Biochemist: The target is an ATP-cone domain-containing protein from Clostridium.

Target sequence: MVVSKKTGKKEEFDISKVRRSIANAGSDCNIMLTESDLLNVCRMIENTMKAMEKEETSSYEIFGLVVFKLRELNYTEVVHSYIRGALGITK

Starting nanobody, numbered sequentially along the chain: QLQLVESGGGLVQAGGSLRLSCTASGSTQLMGWFRQGPGKEREFVAVIITKTGFTYYVDSVKGRFTISRDNAKNTLYLQMNSLKSEDTAVYYCAAKTGDEDDAKYWGKGTRVTVSS

Structure prediction before any mutation:
Amino acid sequence: MVVSKKTGKKEEFDISKVRRSIANAGSDCNIMLTESDLLNVCRMIENTMKAMEKEETSSYEIFGLVVFKLRELNYTEVVHSYIRGALGITK
Amino acid sequence: QLQLVESGGGLVQAGGSLRLSCTASGSTQLMGWFRQGPGKEREFVAVIITKTGFTYYVDSVKGRFTISRDNAKNTLYLQMNSLKSEDTAVYYCAAKTGDEDDAKYWGKGTRVTVSS
Repeated sequence: MVVSKKTGKKEEFDISKVRRSIANAGSDCNIMLTESDLLNVCRMIENTMKAMEKEETSSYEIFGLVVFKLRELNYTEVVHSYIRGALGITK
Repeated sequence: QLQLVESGGGLVQAGGSLRLSCTASGSTQLMGWFRQGPGKEREFVAVIITKTGFTYYVDSVKGRFTISRDNAKNTLYLQMNSLKSEDTAVYYCAAKTGDEDDAKYWGKGTRVTVSS
């Protein structure tokens, strides 16, 4: 699956970037997700993307999926941290 | 350089409604509202993804506030209903123009005061 950038450039989807972003969001709010938690969230995101059966997506569609899945798992503080990071606001 | 201008703040009675606006001078990919109450830290309120219309709200405003966007006007809205005194704050518009961690913008804020 290919990720579209604002610049028009395209990258292959890399789940490790998503995993790092979630881990960083947790660290920023002093919640250290375990490796097991991170793998579970990332697997859920990958499975959702495969079910969408799209050849192309955007980083902001991925952002929405991350927020949705973290909310479903009750990681509310991590969700808020992730959104703050995306908008460039330090607490 | 993107500019964000908030408007629509004011004094309103508890239980009342108010609609905030934020006009962006250019295209955005992600927009949101934050607020800072008296003596408090700035907190997240709501976010919208411009292309998909995905929205997310902090629990304290869910069901009372609605974030929306008029793409033709590059304008972000926050419809605030059933206002409470704890909603008193300066409300800030924030936006990101791209996918990369480079161009992030912050408005000057608009004050909302909810009287009992």

Structural biologist: All structures and binding effects here are computed, not measured.

Biochemist: Is the variant with p.Ile49Leu and p.Gly98Asn a better binder than the starting nanobody?

Structural biologist: No, they are predicted to be on par, so the start remains the parent sequence. Binder Leu49 rests against target Tyr60 and Phe63, as isoleucine does. Asn98 keeps glycine's faint contact with target Lys6 but not with Tyr60.

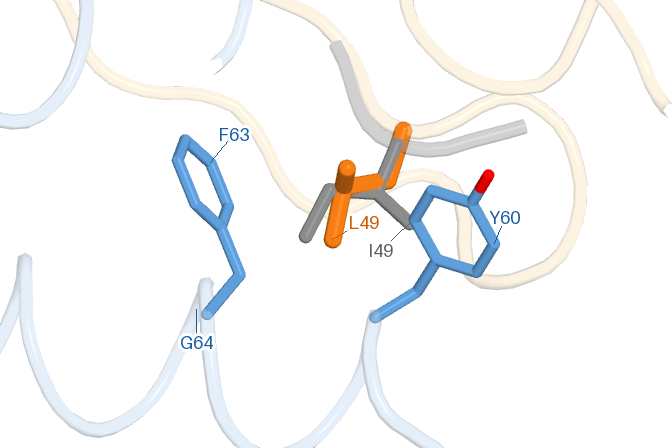
The p.Ile49Leu swap, old side chain gray and new orange, with target Tyr60, Phe63 and Gly64 in blue. These views use one predicted model apiece and draw its polar contacts as dashes; the description keeps to bonds found in a majority of the models.

Biochemist: Imagine p.Gln29Leu with p.Ala95Met. How would affinity compare?

Structural biologist: Predicted affinity is roughly unchanged, and neither swap is kept. Binder residue 29 still lies against target Tyr60, and residue 95, though larger, still only grazes target Leu87.

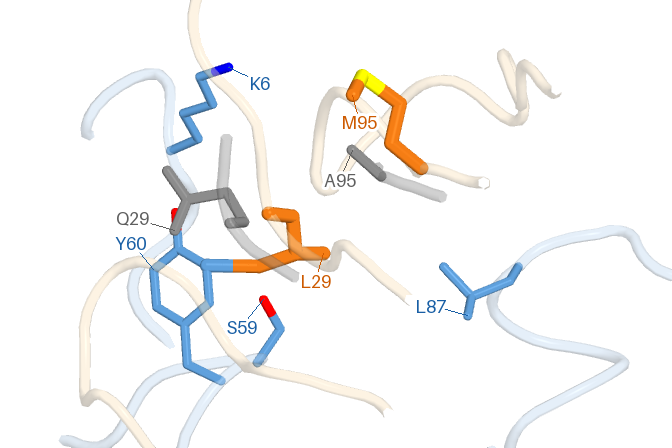
Swaps p.Gln29Leu and p.Ala95Met with target Tyr60 and Leu87.

Biochemist: Does the variant with p.Lys96Val and p.Gly98Ala bind more tightly?

Structural biologist: Yes, in the prediction, and it becomes the parent sequence. Binder Lys96 only skims target Tyr60, Ala86 and Leu87, whereas Val96 settles against target Lys6 and Leu87. Ala98 brushes that lysine, and binder Gln29 now packs against it. Trading a positive charge near Lys6 for a compact hydrophobic group may help, though the swaps are not separated.

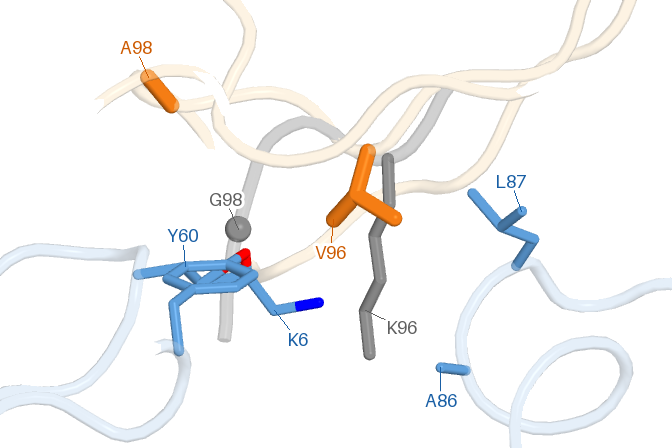
Swaps p.Lys96Val and p.Gly98Ala with target Lys6 and Leu87.

Biochemist: Characterise the outcome of p.Val96Leu with p.Asp101Ala.

Structural biologist: Predicted binding is severely impaired, so both are dropped. In the parent sequence, Val96 meets target Lys6 and Leu87, and Asp101 grazes target Thr7. The variant cannot be placed reliably, so its contacts offer no explanation.

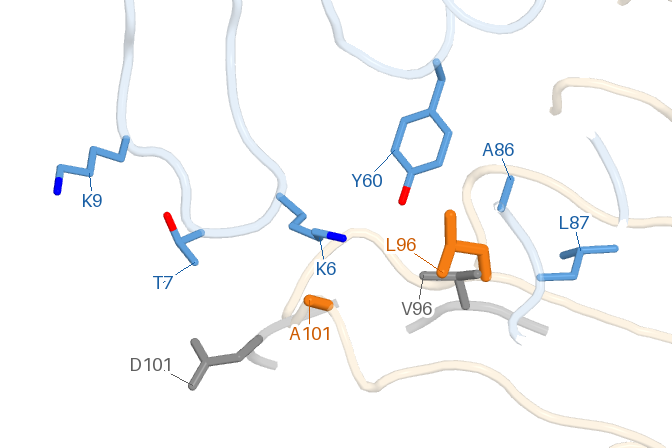
Swaps p.Val96Leu and p.Asp101Ala with target Lys6, Thr7 and Leu87.

Biochemist: Would p.Ile49Val bind better or worse?

Structural biologist: Better, by prediction, and it is carried forward. The smaller valine retains target Tyr60 and Phe63, while binder Val47 gains contact with Phe63 and binder Val58 loses target His80. Trimming one carbon may let the neighbors settle differently.

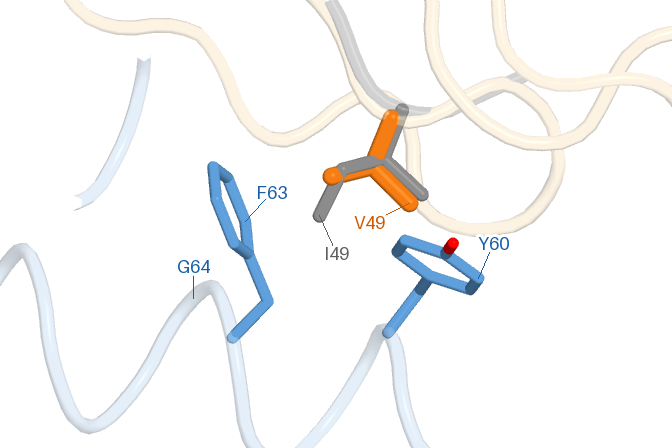
The p.Ile49Val swap with target Tyr60 and Phe63.

Biochemist: Is p.Val96Gly a better binder than this parent sequence?

Structural biologist: No, it is predicted to be far poorer, so valine stays. Glycine only skims target Ala86 and Leu87, giving up valine's packing against Leu87. Binder Leu30 and Val47 also lose target Tyr60 and Phe63, respectively. New contacts elsewhere, including with target His80, apparently cannot compensate.

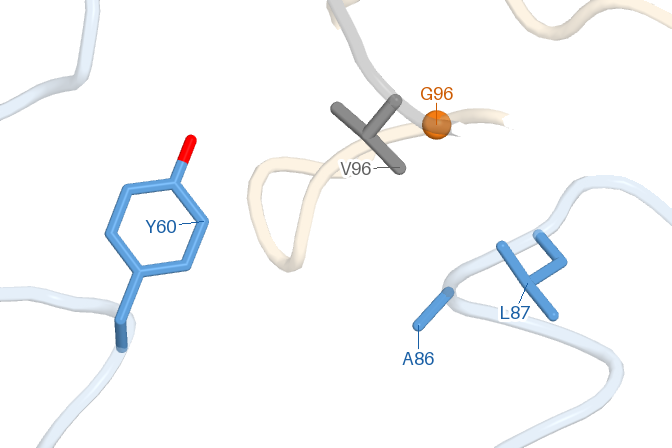
The p.Val96Gly swap with target Ala86 and Leu87.

Biochemist: Suppose the swaps are p.Gly32Lys and p.Val47Ile. What happens to affinity?

Structural biologist: Computed affinity is much lower, and neither is kept. Binder Gly32 sits just within reach of target Leu87, and Val47 against target Phe63 and Ile83. Larger residues might crowd this patch, but the variant has no dependable pose to show it.

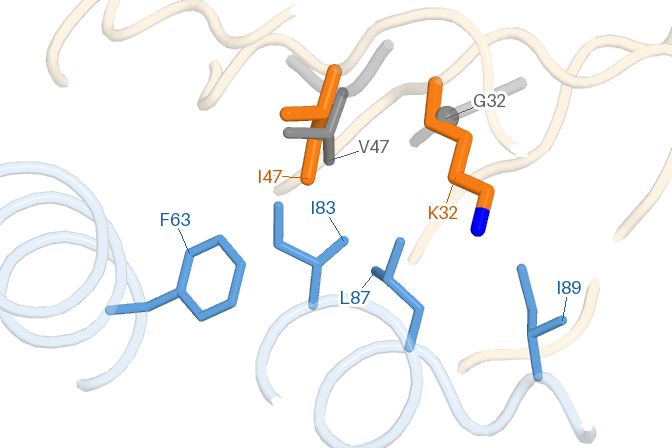
Swaps p.Gly32Lys and p.Val47Ile with target Phe63, Ile83 and Leu87.

Biochemist: Does p.Gly32Glu alone bind more tightly?

Structural biologist: No, far less tightly in the prediction, so glycine stays. Again no reliable pose emerges. With both charges faring badly at binder position 32, I suspect a long, charged side chain fits poorly beside target Leu87.

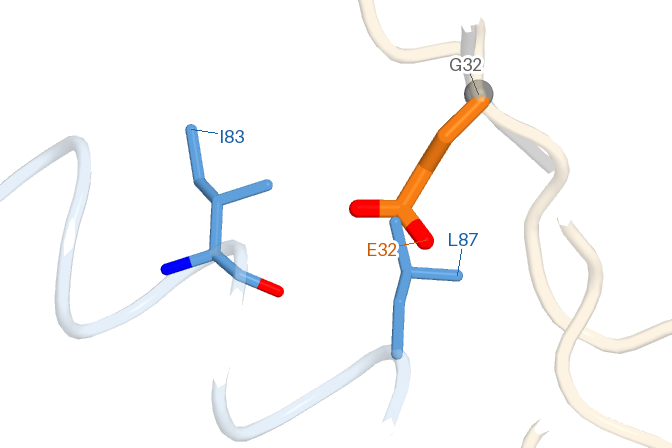
The p.Gly32Glu variant laid onto the earlier pose, with target Ile83 and Leu87.

Biochemist: What is the outcome of p.Thr52Asn with p.Lys104Thr?

Structural biologist: Modelled binding is greatly impaired, and both are discarded. Binder residue 52 loosens its contact with target Glu61. Binder Lys104 spans target Ala86, Leu87 and Gly88, while threonine reaches only Leu87, albeit with a hydrogen bond to its backbone. Packing is also lost at binder Phe34, Val47 and Ala94. Either swap could be responsible.

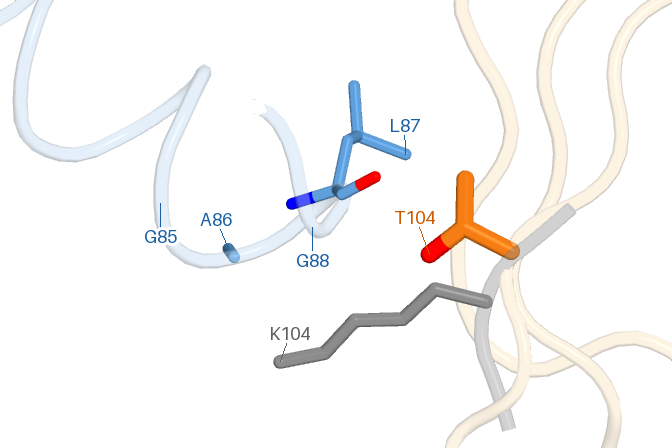
The p.Lys104Thr swap with target Ala86, Leu87 and Gly88.

Biochemist: Would p.Val47Leu with p.Lys51Trp bind better or worse?

Structural biologist: Far worse, as computed, so the parent sequence stands. Its Val47 lies against target Phe63 and Ile83, while its Lys51 has no lasting partner. The variant's placement is too uncertain to reveal the cause.

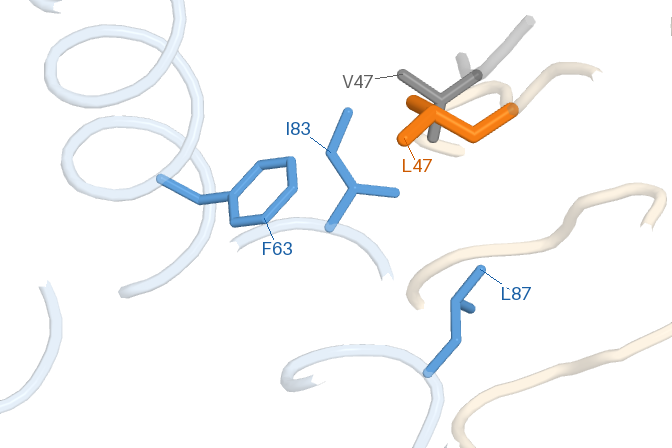
The p.Val47Leu swap with target Phe63, Ile83 and Leu87.

Biochemist: Do p.Gln29Glu and p.Lys51Asp make a better binder?

Structural biologist: Yes, the prediction is better, and both join the parent sequence. Glu29 keeps glutamine's contacts with target Lys6 and Tyr60, and the previously unengaged position 51 forms a salt bridge with Lys6. Binder Asp101 gains bridges to target Lys5 and Lys9, and binder Asp102 hydrogen-bonds to Tyr60. Added negative charge plausibly suits this lysine-rich stretch.

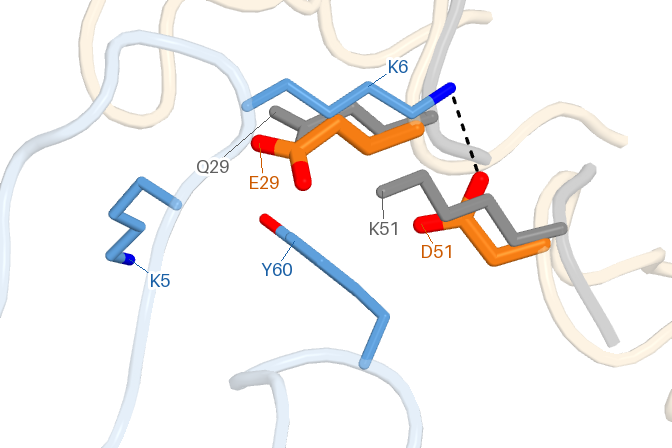
Swaps p.Gln29Glu and p.Lys51Asp with target Lys5, Lys6 and Tyr60.

Biochemist: Imagine adding p.Thr97Ser and p.Asp99Glu. How does affinity compare?

Structural biologist: Predicted affinity is higher, and both are carried forward. Their own contacts do not explain it: before and after, residue 97 has no steady partner and residue 99 grazes target Thr7. The effect may be indirect. Binder Glu29 gains a hydrogen bond to the target's Lys6 backbone and binder Glu41 a salt bridge with target Lys91, although the Asp102 bond to target Tyr60 disappears.

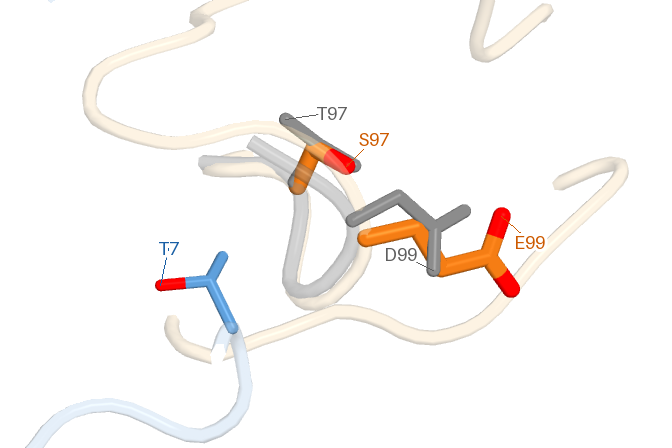
Swaps p.Thr97Ser and p.Asp99Glu with target Thr7.

Biochemist: Does p.Asp51Lys bind more tightly?

Structural biologist: No, less tightly by prediction, so aspartate stays. Lysine forfeits the salt bridge to target Lys6 and merely brushes target Ser58. Binder Thr28 and Glu29 also lose hydrogen bonds to Lys6. This lone reversal suggests that Asp51 contributes in its own right.

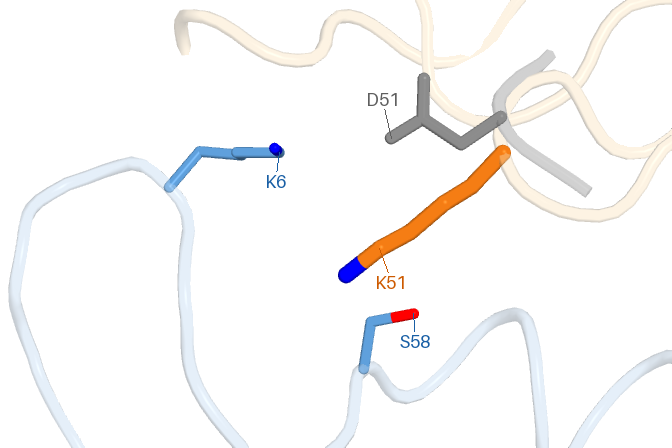
The p.Asp51Lys swap with target Lys6 and Ser58.

Biochemist: Characterise p.Ser97Val with p.Asp101Gly.

Structural biologist: Predicted binding is impaired, and neither is kept. Binder residue 97 remains unengaged, while Gly101 cannot make aspartate's salt bridges to target Lys5 and Lys9. That is a plausible cause, though hydrogen bonds to target Lys6 vanish too.

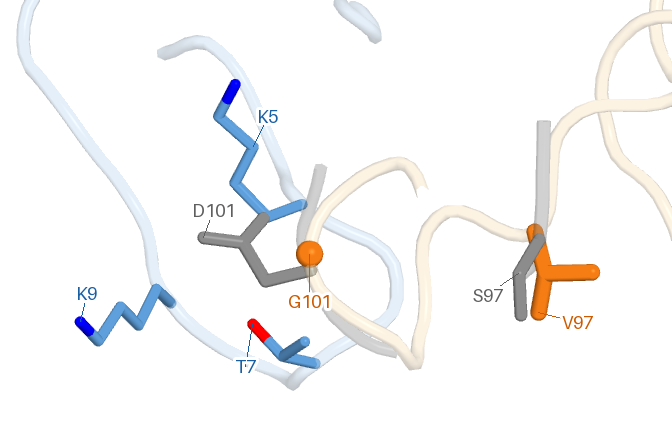
Swaps p.Ser97Val and p.Asp101Gly with target Lys5 and Lys9.

Biochemist: Would p.Tyr56Lys bind better or worse?

Structural biologist: Much worse in the prediction, so tyrosine stays. It covers target Val67, Arg71, Val79 and Ile83. Lysine packs against only Val67 and Ile83 and brings a positive charge near Arg71, probably adding repulsion to the lost packing.

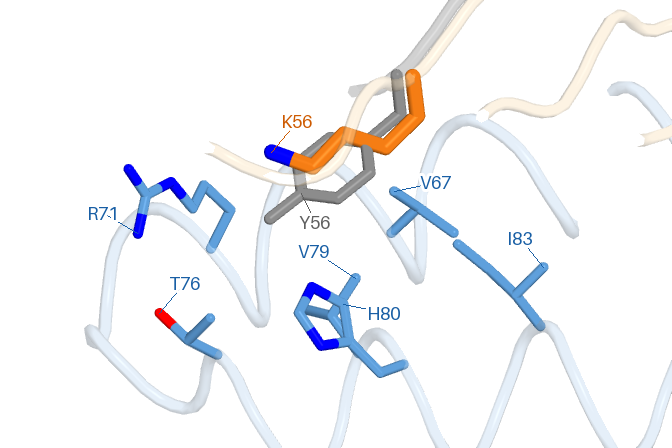
The p.Tyr56Lys swap with target Val67, Arg71, Val79 and Ile83.

Biochemist: Is the variant with p.Thr52Ser and p.Asp101Gly a better binder?

Structural biologist: No, it is predicted to be poorer and is set aside. In this background, neither residue at binder position 52 holds a steady contact. The Asp101 bridges to target Lys5 and Lys9 are lost again, though binder Asp102 now leans on Lys5. The repetition implicates Asp101 without isolating it.

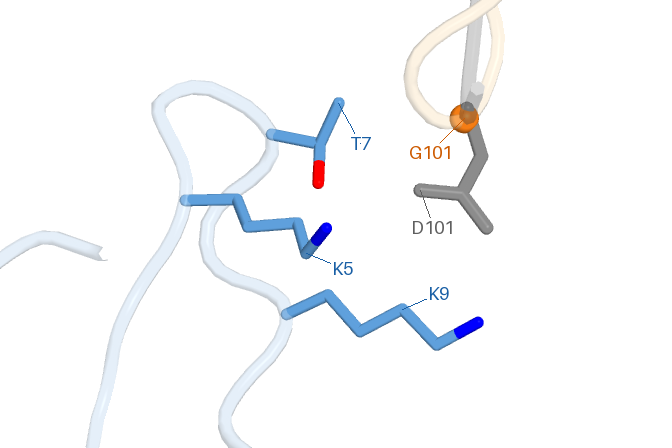
The p.Asp101Gly swap with target Lys5, Thr7 and Lys9.

Biochemist: Picture p.Val49Ile with p.Ala98Gly. How would affinity compare?

Structural biologist: Expected affinity is comparable, and the parent sequence stands. Ile49 still meets target Tyr60 and Phe63. Gly98 loses packing against target Lys6 but keeps the backbone hydrogen bond to target Thr7. Valine's earlier advantage is not apparent in this pairing, so it may depend on context.

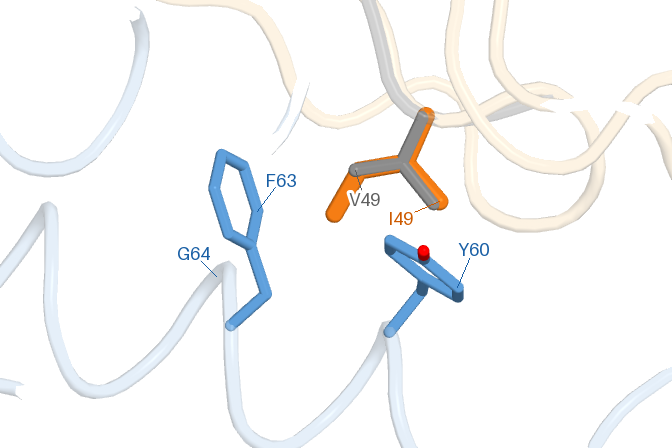
The p.Val49Ile swap with target Tyr60 and Phe63.

Biochemist: Does p.Leu30Tyr with p.Asp51Ala bind more tightly?

Structural biologist: No, predicted binding is far weaker, and both are rejected. Binder Leu30 nestles among target Tyr60, Phe63 and Leu87, where tyrosine may be too large, and Ala51 cannot form a salt bridge with target Lys6. Without a trustworthy pose, both explanations remain conjecture.

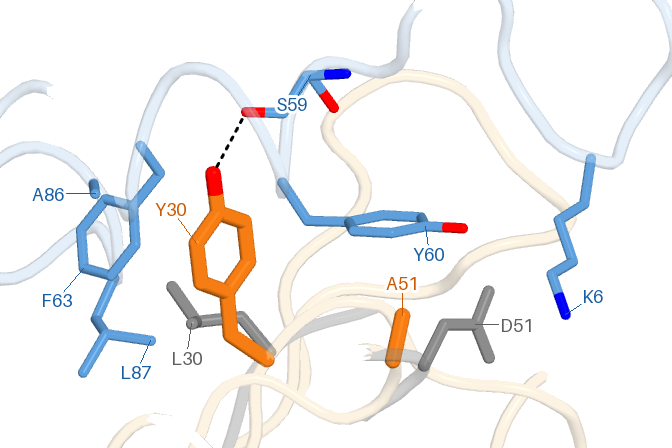
Swaps p.Leu30Tyr and p.Asp51Ala with target Lys6, Tyr60, Phe63 and Leu87.

Biochemist: Which design comes out best overall?

Structural biologist: The one carrying p.Gln29Glu, p.Ile49Val, p.Lys51Asp, p.Lys96Val, p.Thr97Ser, p.Gly98Ala and p.Asp99Glu. It is predicted to bind far better than the start, with a confidently modelled interface.

Final sequence: QLQLVESGGGLVQAGGSLRLSCTASGSTELMGWFRQGPGKEREFVAVIVTDTGFTYYVDSVKGRFTISRDNAKNTLYLQMNSLKSEDTAVYYCAAVSAEEDDAKYWGKGTRVTVSS

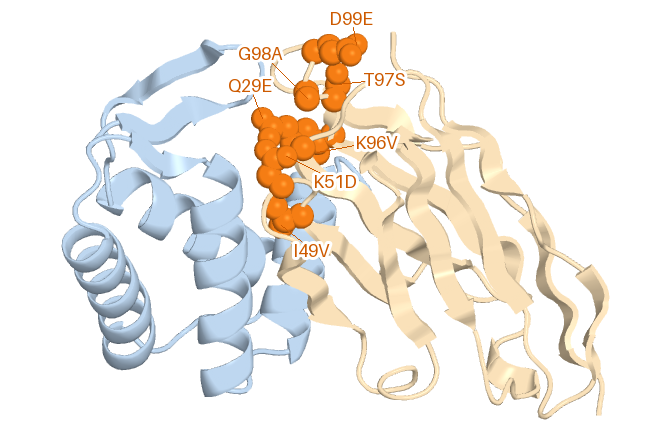
The whole final complex, target pale blue and binder pale orange, with side chains that differ from the start as orange spheres.

Biochemist: What does this target want from a binder?

Structural biologist: The predictions favor hydrophobic coverage of its helices. Binder Leu30, Val47, Val49 and Val96 supply modestly sized aliphatic groups for the patch formed by target Tyr60, Phe63, Ile83 and Leu87. Binder Tyr56 adds a broad aromatic contact, alongside the untested Phe34, Phe44, Phe54 and Trp106, and the long Lys104 reaches target Leu87 and Gly88.

They also favor acidic partners for target Lys5, Lys6 and Lys9, most clearly binder Asp51 and probably Asp101. They disfavor lysine at binder positions 51 and 56, long charged residues at 32, and removing the side chain at 96. Extra bulk at 30, 47 or 96 and a shorter residue at 104 also look risky, though that evidence comes only from paired swaps.